The binder covers a patch of β-strands and adjoining loops on a PaaI family thioesterase from Slackia. Nonpolar side chains lie exposed on the strands, with lysines nearby. One bordering loop carries an arginine, and another presents a proline and a threonine.

Target sequence: MKLNPEYVKVASKMIDESPYLKLLGTTTELLDAGHYRCRMELDRKHTNMFGGINGGVNAGLLDSVTYWCLLCCMPEDVGYTTIDLTVNDMHSAQSGIIYAEGEVIKHGRTISLTEGRITDEKGTLIAYGTSKLFASPTIQPMSLAAEYLGIGTMPPKFID

The starting design, a helical minibinder of 94 residues: GFEERLAKIEELLEDLRGYLGEGVYQEALAYARDPGKLDEAIKVLYDFAYGAKDNLLKIVVSMVAAMADPELPDDEFEETYQIAKRLYPQLAAQ

Predicted starting complex, target first:
């Protein structure tokens, strides 16, 4: 079985359209098994009082990419939730495109470990973080979110 | 082994007893003590967690259910146990 490109397309749109990520202004560049990447144009709403990227924005981006990089590793009927997120703010950014990228370090049966990084256009490491996620059939999977949002049934995650 | 895992499962079930109710508690405990009934223990706890309105309760009970899976690697078992132990006092403080 392999990852369905139509699932990836629909899921990427749902991620980009989610209220908080839409507020941040992120756009999915890659959604794959064990890997997620997005971009965000840094705007005044993202800045602290000194004109640099707000630490809360770094945390929000890291929360997003450390979560979504696991999505396509998971069985379709199993949801998961963030247990913890560690954020290390490394450099500031004042303007330009911000890239955020997440990667699965370990995909466990119940506990997964993921990491994320935020970089600017020059490759400067703005922030780094890790996440621990707990998976269970009792946690709402993305397919239920699609139904709740009224966009119907998602394509199957995996195909022959 | 099974006995070491069971002791930790029993500890968490006892902590959760008041939330689970006596019927669910006794049923889950009886199944967890029988190596041939671990799937039943998992199902009892998952059924409870599906219906739980409190998100933290749902997560902690789901962790105990996961711990009952004999195929869970030892390192994941221990980490799940430590997380559940850390979360339970927060639930009890509500």
């Amino acid at each position: 079985m392999k990852l369905n490109p139509e699932y990836v397309k629909v899921a990427s749109k749902m991620i980009d359209e989610s209220p908080y990520l839409k507020l941040l202004g992120t756009t999915t560049e890659l959604l794959d098994a064990g890997h997620y990447r997005c971009r965000m144009e840094l705007d005044r709403k993202h800045t602290n009082m000194f004109g640099g990227i707000n630490g809360g924005v770094n945390a929000g981006l890291l929360d997003s990419v450390t979560y979504w990089c696991l999505l396509c590793c998971m069985p379709e009927d199993v949801g998961y939730t963030t247990i913890d997120l560690t954020v290390n703010d490394m450099h500031s950014a004042q303007s330009g495109i911000i890239y955020a990228e997440g990667e699965v370090i370990k995909h466990g049966r119940t506990i997964s470990l993921t990491e994320g990084r935020i970089t600017d256009e020059k490759g400067t490491l703005i922030a780094y973080g890790t996440s621990k996620l707990f998976a269970s059939p009792t946690i709402q999977p993305m397919s239920l979110a699609a139904e709740y949002l009224g966009i119907g049934t998602m394509p199957p995650k995996f195909i022959d | 082994g099974f006995e070491e895992r069971l002791a930790k499962i029993e500890e968490l079930l006892e902590d959760l007893r008041g939330y689970l109710g006596e019927g669910v508690y006794q049923e889950a405990l009886a199944y967890a003590r029988d190596p041939g009934k671990l799937d039943e223990a998992i199902k009892v706890l998952y059924d409870f967690a599906y219906g739980a309105k409190d998100n933290l309760l749902k997560i902690v009970v789901s962790m105990v259910a996961a711990m009952a899976d004999p195929e869970l690697p030892d390192d994941e078992f221990e980490e799940t146990y430590q997380i559940a132990k850390r979360l339970y006092p927060q639930l009890a403080a509500q």

In this design, helix 3 rests against the target's P137 and T138, and helix 4 lies across its T81 and F134. The following loop and helix 5 bring acidic side chains to the target's K106, R109 and K132. Each mutant is made from the best design so far and compared with it. All structures and outcomes described here are computed predictions, and none has been checked by experiment.

## Mutant 1: T80S

With T80S in helix 5, the design comes out behind in the prediction, and threonine stays. Both side chains only graze the target's T110 and I111, so the contacts do not explain the loss. The methyl group that serine lacks may contribute to local packing.

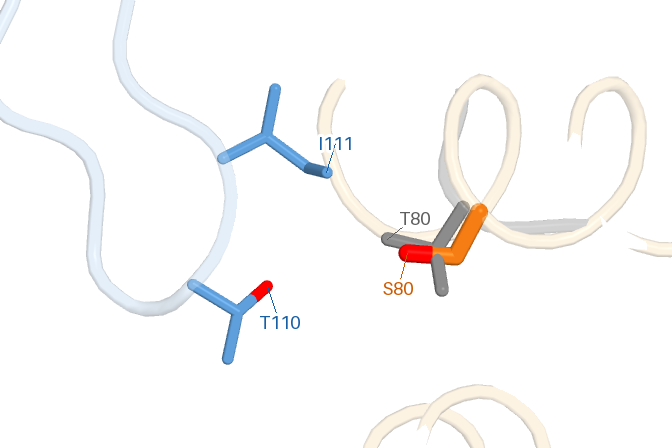
T80S is shown with the old side chain in gray, the new one in orange, and the target's T110 and I111 in blue. Here and below, any dashes link polar atoms that lie close in one sampled model; only those that persist from model to model count as bonds in the text.

## Mutant 2: I59V

The change I59V, in helix 4, leaves the prediction about level and is not kept. Isoleucine packs against the target's T81, whereas valine, one carbon smaller, only brushes the target's T81, I83 and F134. The position seems to tolerate a smaller branched hydrocarbon without gaining from it.

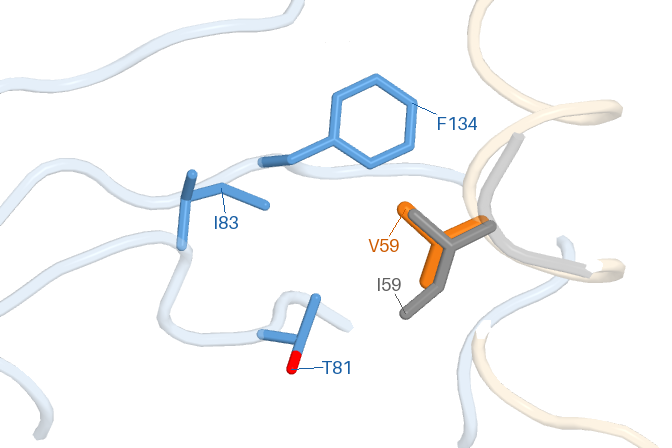
I59V is shown beside the target's T81, I83 and F134.

## Mutant 3: E79W

E79W in helix 5 makes the design less likely to bind, by the model. Glutamate lies against the target's K132 and forms a salt bridge with it, while tryptophan settles on the target's I111 and L113. The new nonpolar contact apparently does not repay the loss of the charge pair, and glutamate is retained.

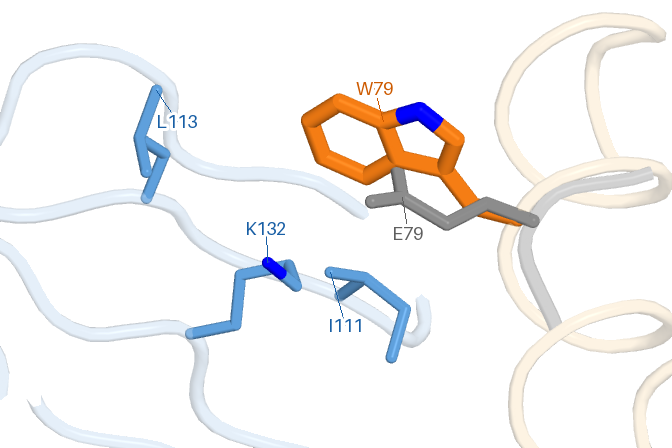
E79W appears with the target's I111, L113 and K132.

## Mutant 4: D15L

The prediction hardly moves with D15L in helix 1. Neither aspartate nor leucine makes a lasting contact with the target, which may be why exchanging a charge for a hydrocarbon matters so little here. The starting design remains the best design so far.

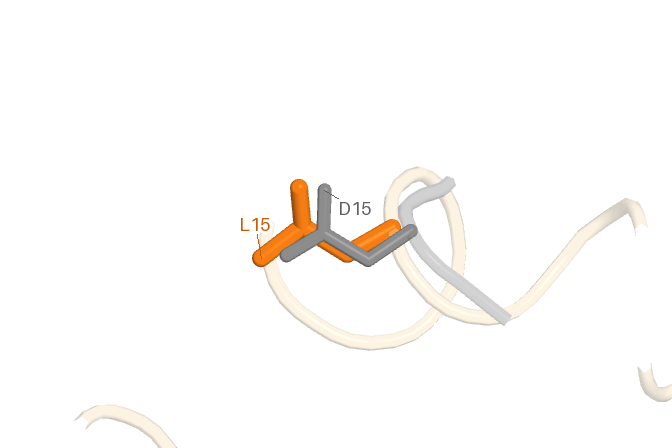
D15L is shown with no target residue close enough to be drawn.

## Mutant 5: K58E

K58E, a charge reversal in helix 4, comes out behind in the prediction and is dropped. Lysine only skims the target's T138, while glutamate forms a hydrogen bond to it, and the binder's S62 gains one to the target's S136. However, the binder's A49 and Y50 lose their packing on the target's T138 and P137, respectively, and its E79 loses the salt bridge to the target's K132. The new bonds seem to come at the price of a poorer fit elsewhere.

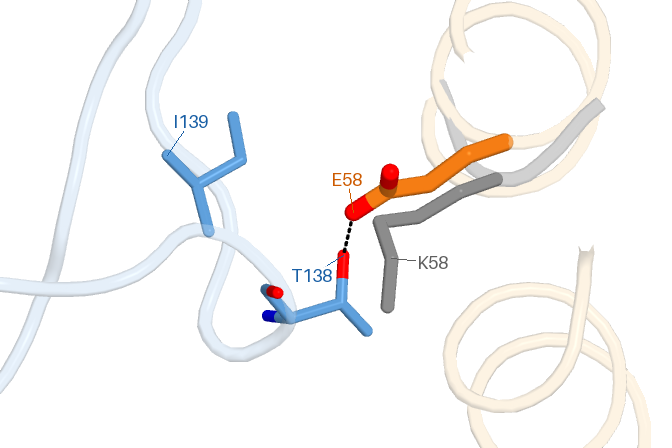
K58E is shown next to the target's T138 and I139.

## Mutant 6: L72Q

With L72Q, in the loop before helix 5, the design is about as likely to bind as before, by the model. Leucine rests on the target's R109 and T110. Glutamate replaces that packing with a hydrogen bond to T110, and the binder's A66 gains contact with the target's F134. The exchange looks roughly even, and leucine stays.

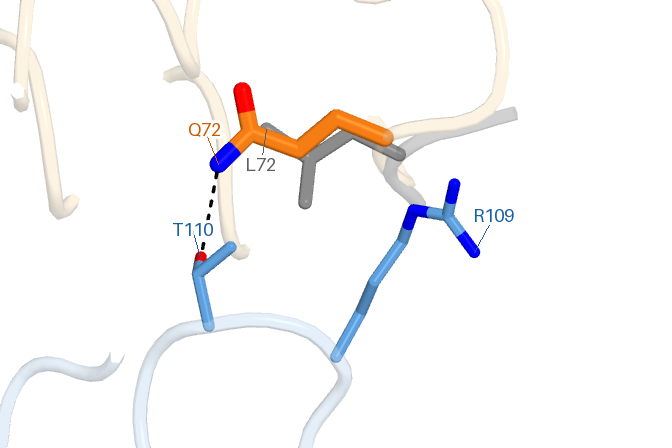
L72Q appears beside the target's R109 and T110.

## Mutant 7: L72F

L72F puts the design behind in the prediction and is not kept. Like leucine, phenylalanine packs against the target's R109 and T110. The binder also gains packing from K58 onto the target's T138 and from I59 onto its F134, plus a backbone hydrogen bond between E71 and the target's R109. Yet the binder's E76 loses its hydrogen bond to the target's T110, suggesting that the rigid ring disturbs the polar contacts beside it.

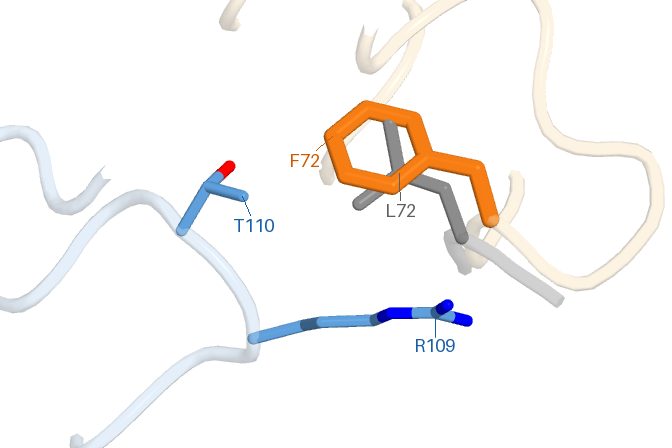
L72F is shown with the target's R109 and T110.

## Mutant 8: M63R

After M63R in helix 4, the design is far less likely to bind, by the model. Methionine lies against the target's F134, while the mutant cannot be placed reliably on the target, so its contacts are unknown. A plausible cause is the cost of burying a long, charged side chain against a nonpolar surface. Methionine stays.

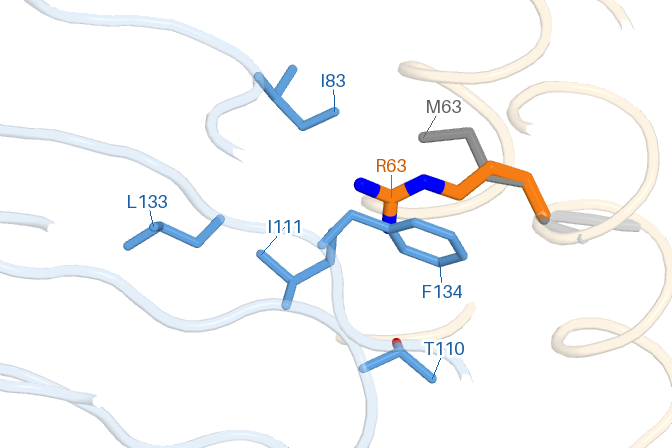
M63R, laid onto the earlier design's pose, is shown with the target's I83, T110, I111, L133 and F134.

## Mutant 9: M63W

M63W falls far behind in the prediction and is discarded. In place of methionine's fit against the target's F134, the model again finds no dependable arrangement. Tryptophan is largely nonpolar, so charge cannot account for both results at this position. The site probably needs a slim, flexible side chain as well as a hydrophobic one.

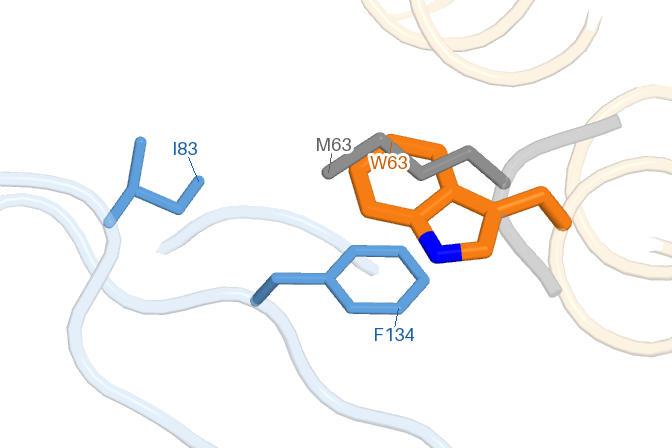
M63W appears with the target's I83 and F134.

## Mutant 10: K58F

By the model, K58F leaves the design less likely to bind, and lysine is retained. The ring packs against the target's T138 and I139, where lysine scarcely reaches T138. Meanwhile, the binder's A49, Y50 and E79 lose packing on the target's T138, P137 and K132, respectively. As with glutamate, closer contact from position 58 seems to unsettle other parts of the interface.

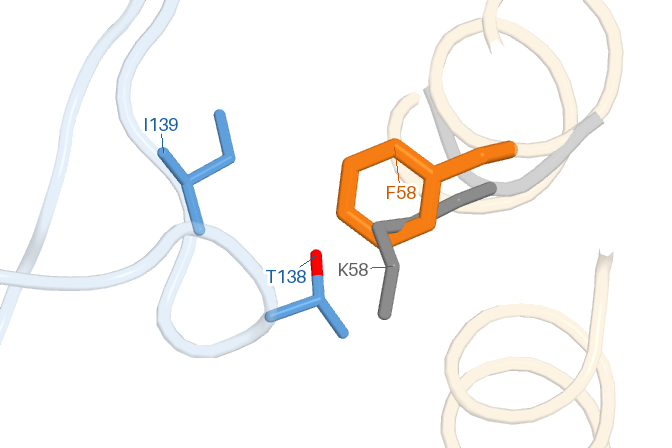
K58F is shown beside the target's T138 and I139.

## Mutant 11: N55F

N55F in helix 4 comes out ahead in the prediction, and this mutant becomes the best design so far. Asparagine has no stable contact with the target, whereas phenylalanine rests on the target's T81. One helical turn away, the binder's I59 gains packing against the target's F134 and I139. The ring probably extends the nonpolar face of the helix and helps seat it on the strands.

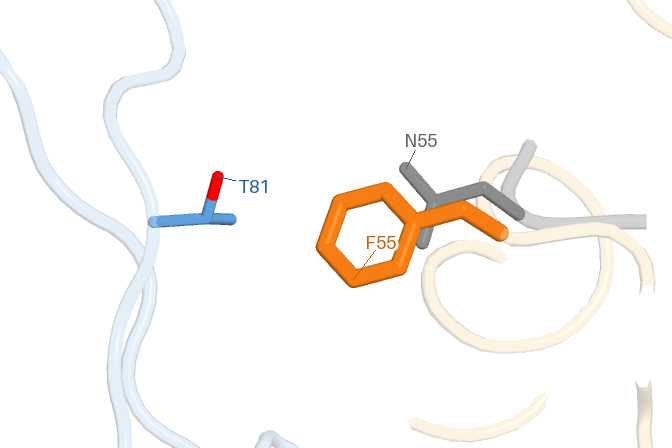
N55F is shown next to the target's T81.

## Mutant 12: D54N

Adding D54N to the design carrying F55 makes little difference to the prediction. This position, in the loop before helix 4, holds no steady contact with the target as either aspartate or asparagine. Its charge appears unimportant for recognition, and the change is not carried forward.

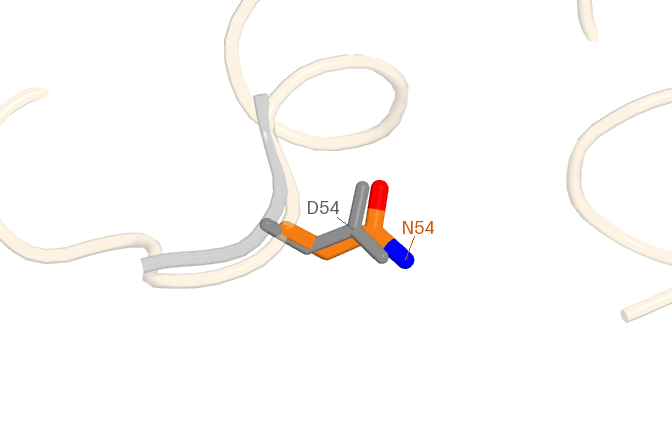
D54N appears with no target residue near enough to be drawn.

## Mutant 13: Y50H

Y50H in helix 3 finishes about even with the best design so far in the prediction, and is not adopted. Tyrosine lies against the target's P137 and T138 and forms a hydrogen bond to the P137 backbone. Histidine keeps only the packing on T138, which suggests that this position's contacts with P137 are dispensable.

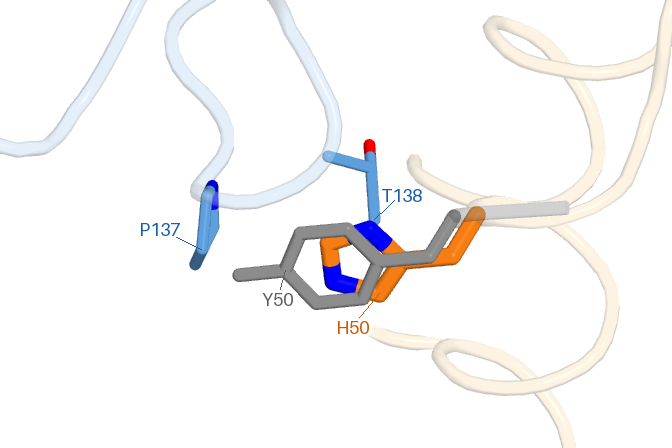
Y50H is shown with the target's P137 and T138.

## Mutant 14: E76N

With E76N in helix 5, the design is less likely to bind, by the model, so glutamate stays. Glutamate nestles against the target's G108 and R109, with hydrogen bonds to the backbone of R109, T110 and I111 and to the T110 side chain. Asparagine keeps only the G108 packing and the R109 backbone bond. The binder's E79 also shifts its salt bridge from the target's K132 to K106. A carboxylate suits a loop lined with backbone NH groups, and the shorter, neutral amide probably lacks the reach and charge to replace it.

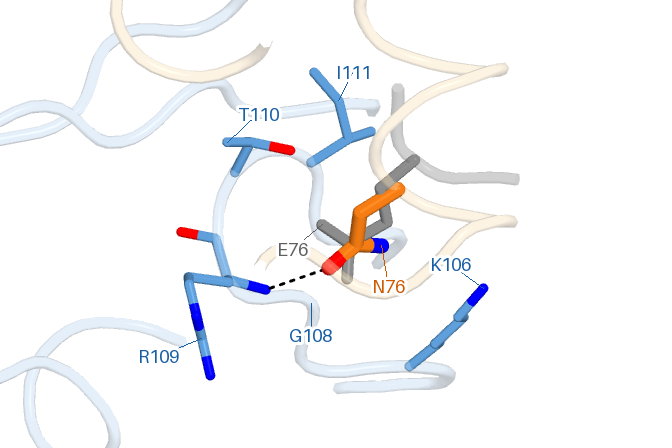
E76N appears among the target's K106, G108, R109, T110 and I111.

## Mutant 15: L72F alongside F55

L72F, now made in the design carrying F55, comes out far behind in the prediction and is set aside. Here leucine packs against the target's R109, and phenylalanine against both R109 and T110. The binder's T80 loses the hydrogen bond it makes to the target's T110 in the best design so far. In both backgrounds, then, the ring costs a neighbor its bond to T110, which points to crowding.

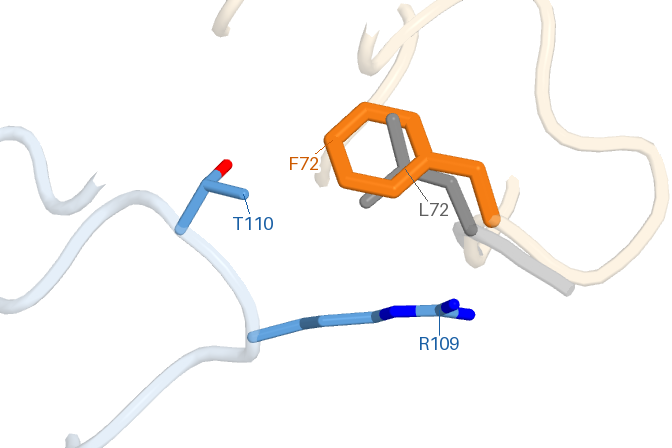
L72F is shown beside the target's R109 and T110.

## Mutant 16: M63W alongside F55

Combining M63W with F55 makes the design far less likely to bind, by the model. Methionine now contacts the target's I83 as well as F134, while the tryptophan mutant yields no trustworthy placement. The added packing along helix 4 does not appear to compensate for a bulky ring here, and methionine is kept.

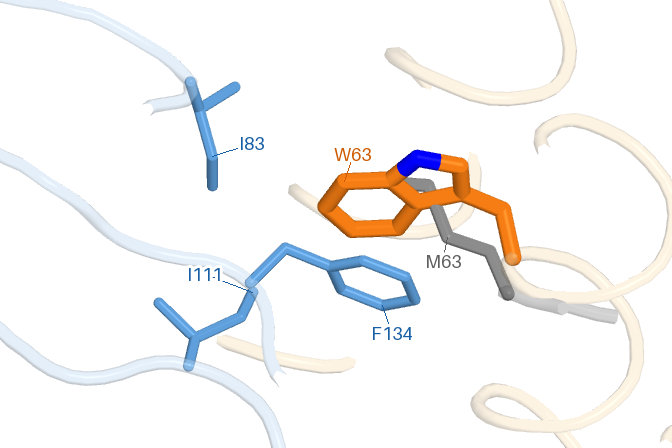
M63W is shown with the target's I83, I111 and F134.

## Mutant 17: Y50R

Y50R moves the design ahead in the prediction and joins N55F in the best design so far. Arginine keeps tyrosine's packing on the target's T138 but gives up both the packing on P137 and the hydrogen bond to its backbone. Histidine does the same without any gain, and arginine forms no salt bridge to the target, so the contacts leave this improvement unexplained.

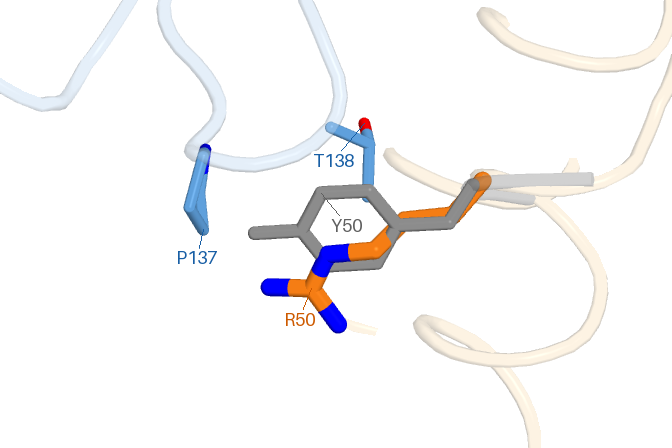
Y50R appears next to the target's P137 and T138.

## Mutant 18: D75P

D75P in helix 5 leaves the design far behind in the prediction, and aspartate is retained. Aspartate forms a salt bridge with the target's K106, whereas proline makes no lasting contact. Salt bridges from the binder's E79 and R86 to the target's K132 and D84, respectively, also disappear. Besides removing a charge, proline restricts the backbone and may shift the helix, which would account for the more distant losses.

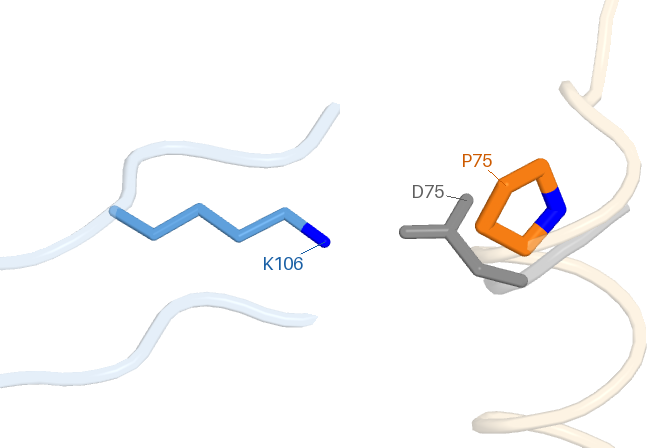
D75P is shown beside the target's K106.

## What the target wants from a binder

The best design overall carries N55F and Y50R. It comes out far ahead of the starting design in the prediction, and its interface is modelled with confidence.

Final sequence: GFEERLAKIEELLEDLRGYLGEGVYQEALAYARDPGKLDEAIKVLYDFARGAKDFLLKIVVSMVAAMADPELPDDEFEETYQIAKRLYPQLAAQ

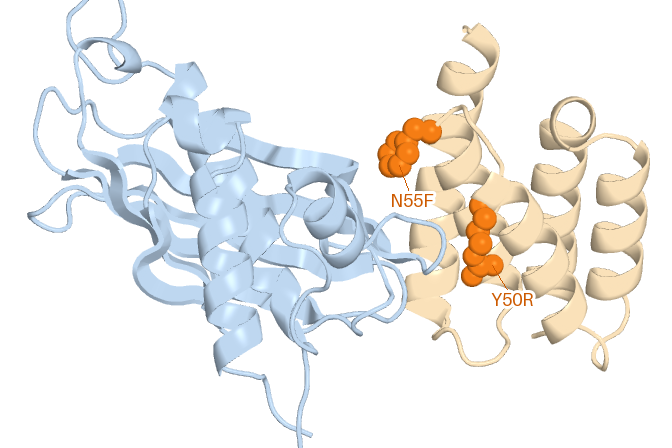
The final complex is shown with the target in pale blue, the binder in pale orange, and the side chains that differ from the start as orange spheres.

The predictions favor a nonpolar face on the binder's helix 4, with F55, I59 and M63 covering the target's T81, I83, F134 and I139. Phenylalanine is preferred to asparagine at position 55, and either isoleucine or valine serves at 59. Position 63 favors flexible methionine, with arginine and tryptophan both strongly disfavored. At 58, the lightly engaged lysine does better than glutamate or phenylalanine.

Around the target's basic residues, the predictions favor acidic side chains on helix 5. The binder's E76 holds the target backbone from R109 to I111, while its D75 and E79 pair with the target's K106 and K132. Proline at 75, asparagine at 76 and tryptophan at 79 are all disfavored. Nearby, binder position 72 accepts leucine or glutamine but fares poorly with phenylalanine, and position 80 prefers threonine to serine.

Against the target's T138, the predictions favor arginine at binder position 50 over tyrosine or histidine, for reasons the contacts do not reveal. Across the interface, they favor new packing that leaves the existing fit intact, and tend to penalize a new contact that displaces the hydrogen bonds and salt bridges of helix 5.